Fitting a minibinder to a Geoalkalibacter lipoprotein

A methionine on one helix of the target, a lipoprotein from Geoalkalibacter, offers its flexible, greasy side chain to an 85-residue helical minibinder. Around it lie more nonpolar residues and a scattering of charges. All structures here are computed, as is every verdict on whether a mutation helps, harms or preserves binding; nothing is measured.

The target sequence is: MKKSCLLLVLAFFTLSLACTERQDVAPEQVLEETENIRQVAMFEDQQGSRIVAFEFAPGVSAEKIRDHAESLRHVEGRLLGAYFFEEGSRSIPPNILRRSLAIMNAVDLLYDTPEVDKWHFAFMRPFAGESRFVDCVENPQDALCRKGD

The starting binder is: GRRRRRRFRRRLRRKFRELLRPARRALRKLRRRRGRSARDRRIIRFLARSIRELERALEDDDFDDDAETIFLELRWFLQTYLADQ

This is the structural model for those sequences.
Amino acid sequence: MKKSCLLLVLAFFTLSLACTERQDVAPEQVLEETENIRQVAMFEDQQGSRIVAFEFAPGVSAEKIRDHAESLRHVEGRLLGAYFFEEGSRSIPPNILRRSLAIMNAVDLLYDTPEVDKWHFAFMRPFAGESRFVDCVENPQDALCRKGD
Amino acid sequence: GRRRRRRFRRRLRRKFRELLRPARRALRKLRRRRGRSARDRRIIRFLARSIRELERALEDDDFDDDAETIFLELRWFLQTYLADQ
């Protein structure tokens, strides 16, 4: 009888741990990720302009990252900025972007926070004009890549 | 709170004023160019519209999401454009 009660307690404990892990997903945030490209931070204003950050696994091709960027949700006529960090980088902490007051504040935090590493790729859809995808390792002086400048 | 938002607005005013100087210079230079291409004319229209919006935001002390978006895109454009000169 006492050993049977101990086994029930252990089974109950393991079920509780499994249920706890299901709460890692943020319900108010729509994640735009694949197995090898993980969304790590996002800010969106009331008009639908947004900045989003991703980490990508080693070996993911530039073409796959560009295709991912071009597939991102976008409100026509609003800014979309997407920034792609190598896995293990010190990307911008999610709570900092989420607590931004405005789109300029989110951009400035990304570009001006010294604890944030340089991203490898940048993608921008402007409110007017054509989208741009830039390899920031190959083009470190591009405006989308000039962190701290 | 209110102090953080006031500091943020003061910083926005400064950034807008500082960006207007090179933006106005670029516009003046393009307007003086002879044999302007279709691309040059599109850039002139973009700079003129963007400058007007930044000036409106400063005059009205009204920095809405549209003004901030226009500021960011103008800043990125000028960084690219001036590097190519």

That methionine, target Met104, meets Leu12 on the binder's first helix and Glu68, Phe71 and Leu72 on its third. Binder Arg11, Lys15 and Arg75 form salt bridges with target Asp108. Each round mutates the best design so far, called the reference, and is compared with it.

Would you expect W76F to destabilise the binder–target complex? No, the complex is likely stabilised, and greatly. On the third helix, Trp76 lies against target Leu79, Val107, Tyr111, Met124, Ala143 and Leu144. Phenylalanine keeps all but Leu79, while binder Thr69 gains a hydrogen bond to target Ser49 and contact with Leu79. The smaller ring may let the helix settle more comfortably. W76F enters the reference.

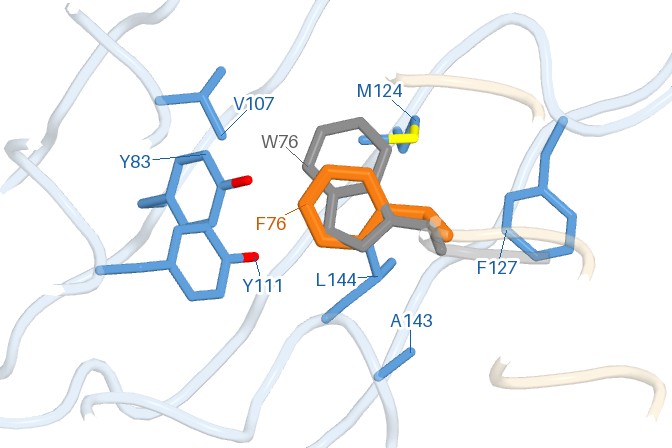
W76F, with the old side chain gray, the new one orange, and target residues including Val107, Tyr111 and Met124 blue. The close-ups each come from a single predicted structure, whose polar contacts are dashed; the text follows the consensus of the predictions, so the two can differ.

Can I order F71L without worrying about losing binding? No, binding likely drops sharply. Phe71, on the third helix, rests against target Met104, and with leucine there the binder has no reliable placement. Aromatic faces pair well with methionine sulfur, so a merely hydrophobic replacement may be insufficient. Phe71 stays.

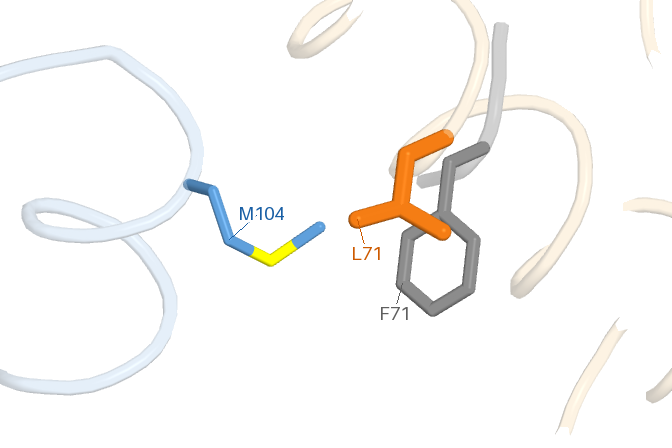
F71L beside target Met104.

Is T69Y deleterious to binding of the target? Yes, it is predicted to be severely deleterious. Thr69, on the third helix, hydrogen-bonds to target Ser49 and touches Arg78 and Leu79. The mutant yields no trustworthy model of the complex, plausibly because tyrosine is too bulky for this polar corner. The reference is unchanged.

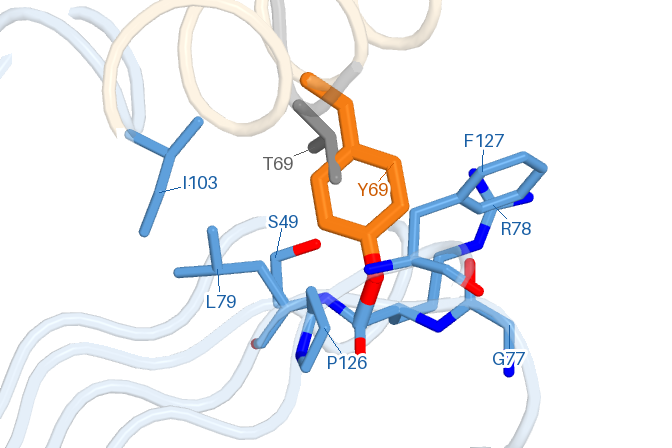
T69Y among target Ser49, Arg78, Leu79 and Phe127.

Does F71L with E73R strengthen binding to the target? No, predicted binding gets far weaker, and the binder's position becomes uncertain. In the reference, Phe71 covers target Met104, while Glu73 lies against target Pro126 and hydrogen-bonds to the backbone of Ala128. Arginine cannot accept a hydrogen bond as glutamate does, but F71L is already damaging alone, so the cost of E73R is unknown. Neither is kept.

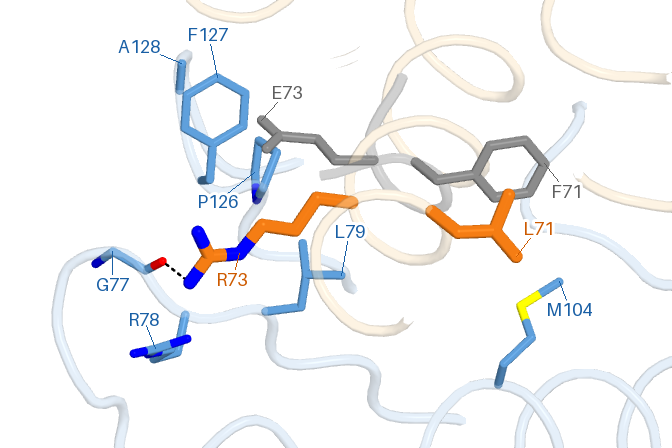
F71L and E73R with target Met104, Pro126, Phe127 and Ala128.

Would you expect D65S with F76K to destabilise the complex? Yes, it is likely much destabilised, with no dependable arrangement of the partners. Serine removes the third-helix charge that sits close to target Asp45, while lysine puts a charge where Phe76 meets target Val107, Tyr111 and Met124. Burying lysine is the likelier problem, though this round cannot separate the mutations. Both are dropped.

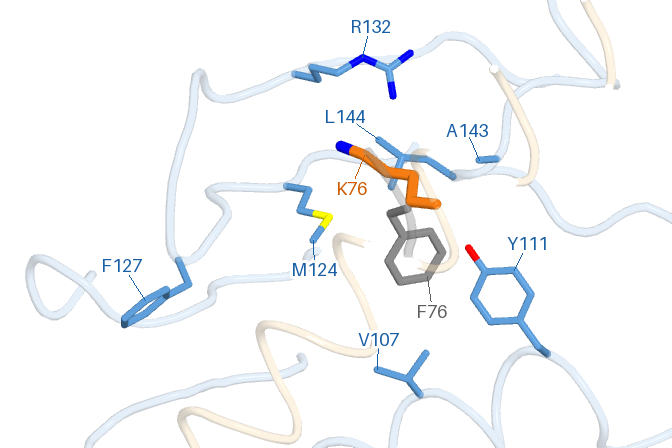
F76K amid target Val107, Tyr111, Met124 and Leu144.

Can I order E68D with E73Q without risking binding? No, binding likely drops. Asp68 still touches target Met104, as Glu68 does. Gln73 keeps target Pro126 and adds Leu79, but lacks the glutamate's hydrogen bond to the Ala128 backbone. That loss or the shorter reach at position 68 could be responsible. The reference keeps both glutamates.

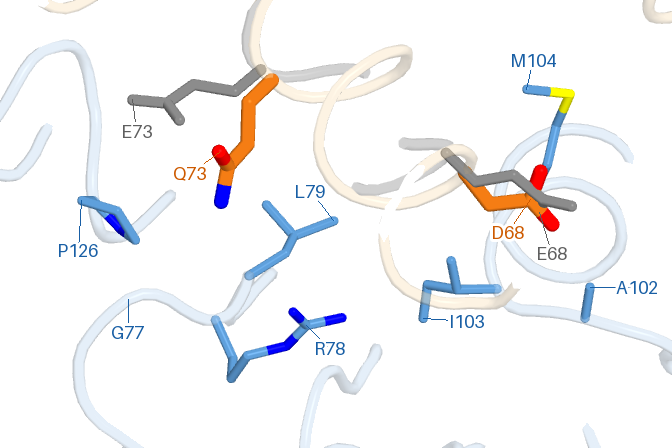
E68D and E73Q near target Leu79, Met104 and Pro126.

Is L12F deleterious to binding? Yes, the prediction is strongly unfavorable. Leu12 reaches target Met104 from the first helix, and the phenylalanine version cannot be placed with confidence. A ring suits that methionine from position 71, but there may be too little room for one here. Leu12 remains.

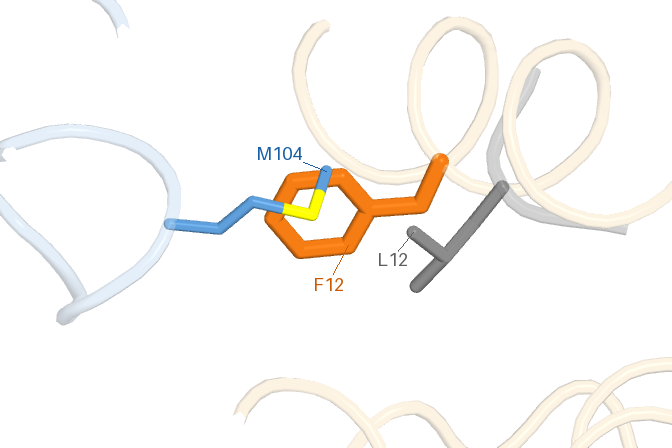
L12F next to target Met104.

Does L72E with F76W strengthen binding? No, modelled binding gets much weaker, and no convincing complex emerges. Leu72, on the third helix, nestles among target Leu79, Ile103, Met104 and Val107, where a carboxylate would probably shed water with little compensation. F76W also restores the less favored tryptophan, so both may contribute. The reference stands.

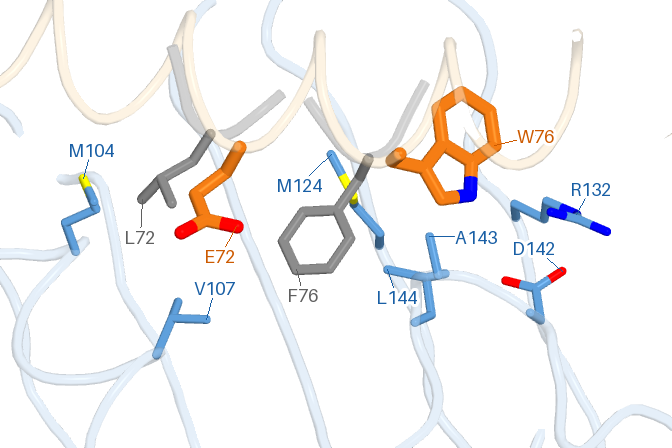
L72E and F76W with target Met104, Val107, Met124 and Leu144.

Would you expect K15I with F77L to destabilise the complex? Yes, it is likely destabilised by a wide margin. Lys15, on the first helix, touches target Met104 and pairs with Asp108, while Phe77, on the third, lies against target Phe127 and Ala128. The mutant gives up both a charge and a ring, and its placement is too uncertain to show which matters more. Neither mutation is retained.

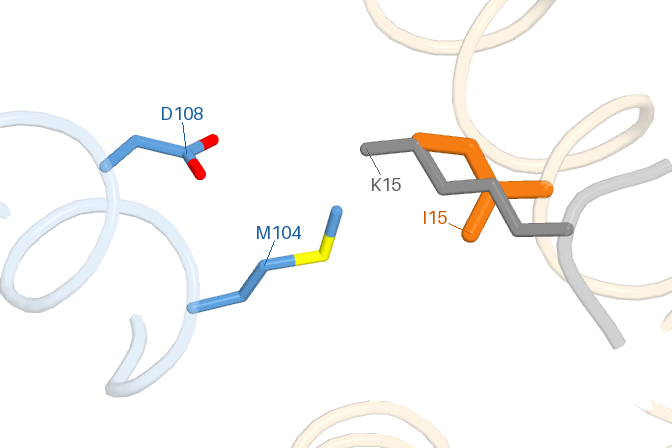
K15I beside target Met104 and Asp108.

Can I order R42N without worrying about losing binding? No, binding likely falls steeply. Arg42, on the second helix, forms a salt bridge with target Glu130, whereas the shorter, neutral asparagine finds no lasting partner. Binder Phe76 also loses target Val107, and binder Phe77 loses target Phe127, suggesting that the arginine helps seat its neighbors. Arg42 stays.

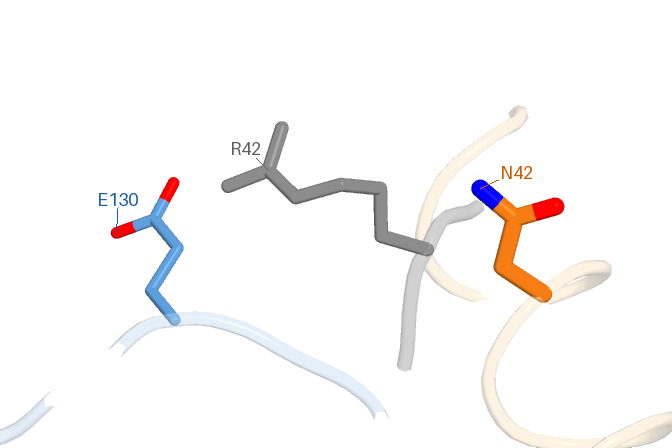
R42N opposite target Glu130.

Is D65S with T69N deleterious to binding? No; it is predicted to be highly advantageous. Asp65 holds a negative charge near target Asp45, whereas Ser65 hydrogen-bonds to that residue and touches target Gln47. Asn69 preserves threonine's bond to target Ser49 and exchanges packing against Arg78 and Leu79 for a hydrogen bond to the Leu79 backbone. Relief of repulsion and better polar pairing may both help. Both mutations join the reference.

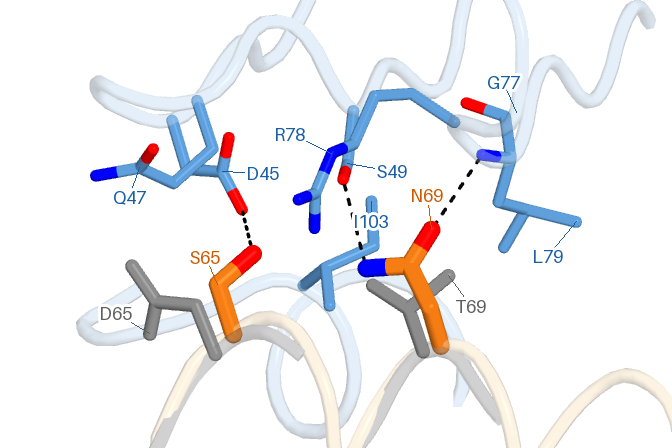
D65S and T69N with target Asp45, Gln47, Ser49 and Leu79.

Does F71D with E73G strengthen binding? No, computed binding gets far weaker, leaving no credible bound model. Aspartate replaces the ring against target Met104 with a charge. Glycine removes the side chain that meets target Pro126, Phe127 and the Ala128 backbone, and it tends to loosen helices. Either could account for the loss, and both are discarded.

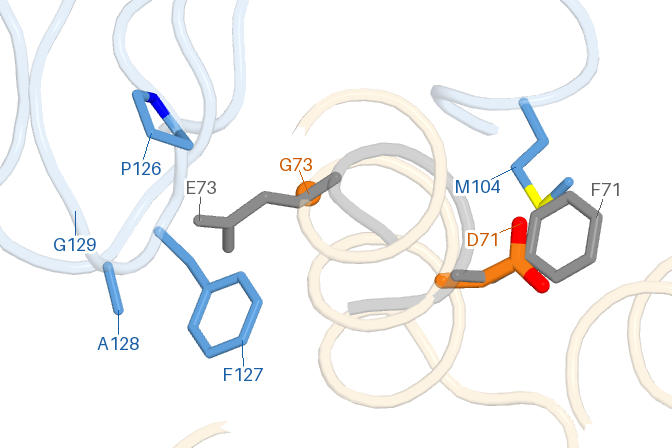
F71D and E73G with target Met104, Pro126, Phe127 and Ala128.

Would you expect E68V to destabilise the complex? Yes, a large destabilisation is likely. In the current reference, Glu68 lies against target Ile103 and Met104 and hydrogen-bonds to their backbone. Valine's side chain cannot make such bonds and is less suited to a helix, which may explain why the binder finds no clear position. Glu68 is retained.

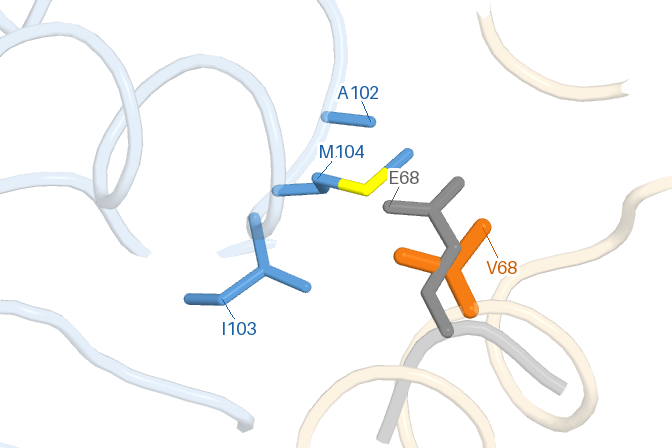
E68V beside target Ala102, Ile103 and Met104.

Can I order S65D without risking binding? No, binding likely drops a great deal. Aspartate still touches target Gln47, but replaces serine's hydrogen bond to Asp45 with a close approach of like charges. Because binder Asn69 is unchanged, this reversal shows that Ser65 matters in its own right, probably through that pairing. It leaves the separate value of Asn69 open. Ser65 stays.

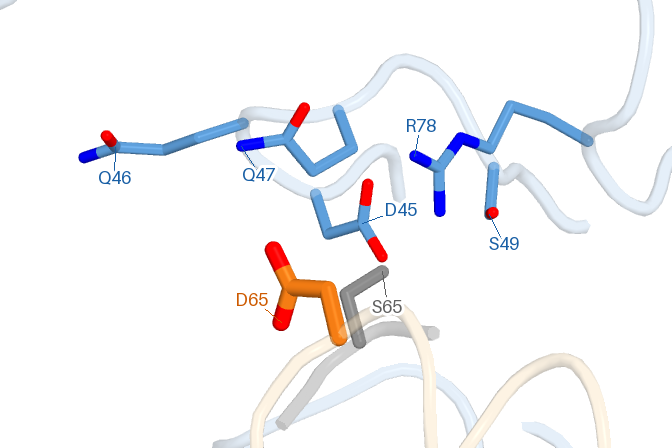
S65D near target Asp45, Gln47 and Arg78.

Is F71N with F77Q deleterious to binding? Yes, it is expected to be very deleterious. Asn71 still reaches target Met104, though without a ring, and Gln77 gives up phenylalanine's hold on target Phe127 and Ala128. Binder Arg42, Phe46 and Thr80 also lose contacts with that loop. Its release may explain much of the decline, but neither mutation is isolated. The reference is unchanged.

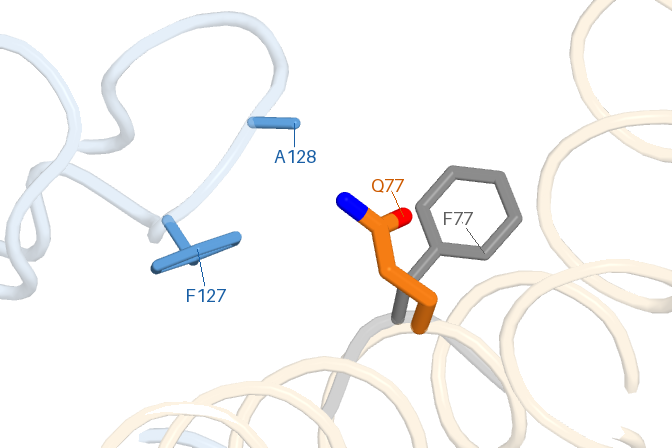
F77Q with target Phe127 and Ala128.

Does F77Y strengthen binding? No, predicted binding stays about the same. Tyrosine lies against target Phe127 and Ala128 just as phenylalanine does. The ring appears to do the work, with the hydroxyl tolerated but adding no evident contact. The reference keeps Phe77.

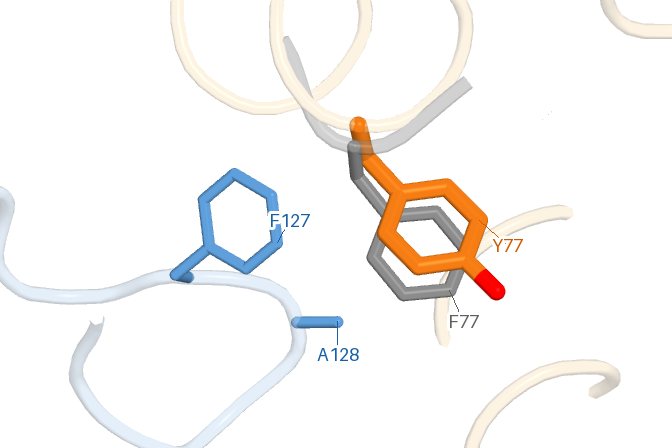
F77Y with target Phe127 and Ala128.

Would you expect L72V with E73D to destabilise the complex? Yes, it is likely much less stable. Val72 keeps target Leu79, Met104 and Val107 but loses Ile103. Asp73 retains the glutamate's contacts and adds a bond to the target Phe127 backbone, yet binder Phe77 and Arg42 lose their hold on the same loop. The shorter side chains may shift how the binder sits, though their shares are unclear. Neither is kept.

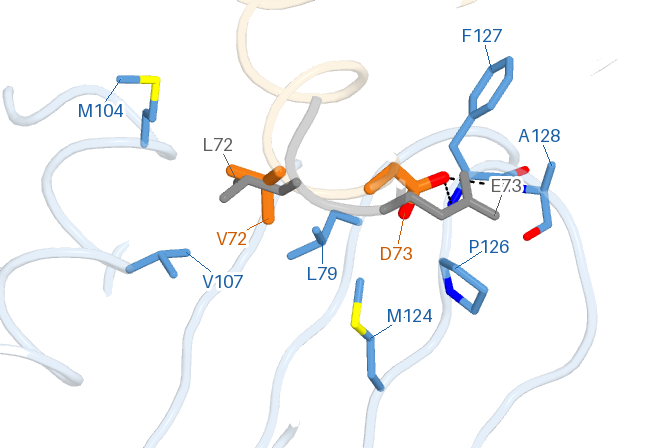
L72V and E73D among target Leu79, Met104, Val107 and Phe127.

Can I order F71Y without worrying about losing binding? Yes, binding should improve, according to the prediction. Tyrosine rests against target Met104 as phenylalanine does, consistent with a preference for a ring here. The contacts are unchanged and do not explain the gain. F71Y enters the reference.

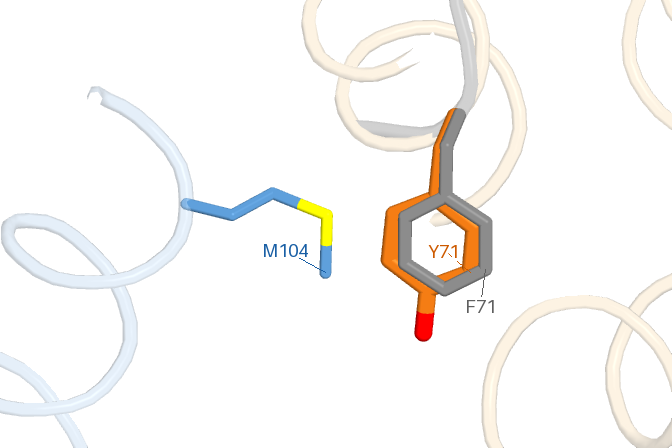
F71Y beside target Met104.

Is F8I with F77R deleterious to binding? Yes, a heavy loss is predicted. Phe8, on the first helix, covers target Ala102 and Asn105, whereas isoleucine only grazes Asn105. Arg77 loses target Phe127 and scarcely reaches Ala128, and binder Phe46 and Thr80 slip off that loop too. Thinner packing at either site could be responsible. Both mutations are dropped.

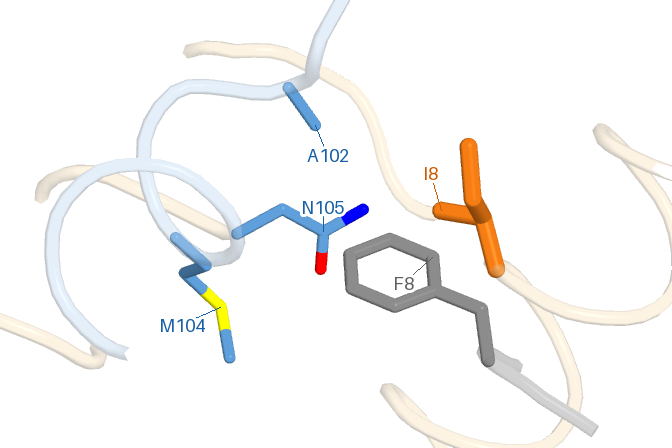
F8I near target Ala102, Met104 and Asn105.

The best design overall carries D65S, T69N, F71Y and W76F. It has a confidently modelled interface and is predicted to bind far better than the start.

Its sequence is: GRRRRRRFRRRLRRKFRELLRPARRALRKLRRRRGRSARDRRIIRFLARSIRELERALEDDDFDSDAENIYLELRFFLQTYLADQ

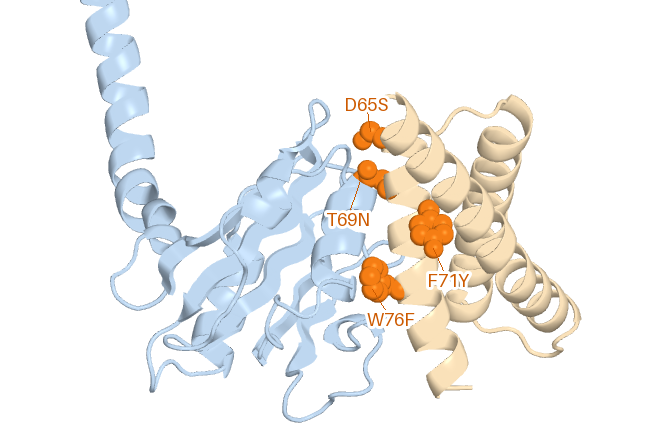
The whole final complex, with the target pale blue, the binder pale orange, and side chains that differ from the start as orange spheres.

The predictions favor a binder whose third helix supplies a closely fitted nonpolar face. That means an aromatic ring at 71, preferably tyrosine, against target Met104, leucine at 72 beside it, and phenylalanine rather than tryptophan at 76, among target Val107, Tyr111 and Met124. Either phenylalanine or tyrosine serves at 77, against target Phe127 and Ala128.

Around that face, they favor binder Ser65 toward target Asp45, together with Asn69 toward target Ser49, and Glu68 toward the target backbone at Ile103 and Met104. On the binder's other helices, Leu12 and Arg42 are worth keeping. Binder Phe8, Lys15 and Glu73 look useful too, although their evidence, like that for Leu72, comes only from paired mutations. The predictions argue against a negative charge at 65, bulky rings at 12 or 69, valine at 68 and loss of the ring at 71, and, less directly, against losing the ring at 77 or placing a charge in the nonpolar face.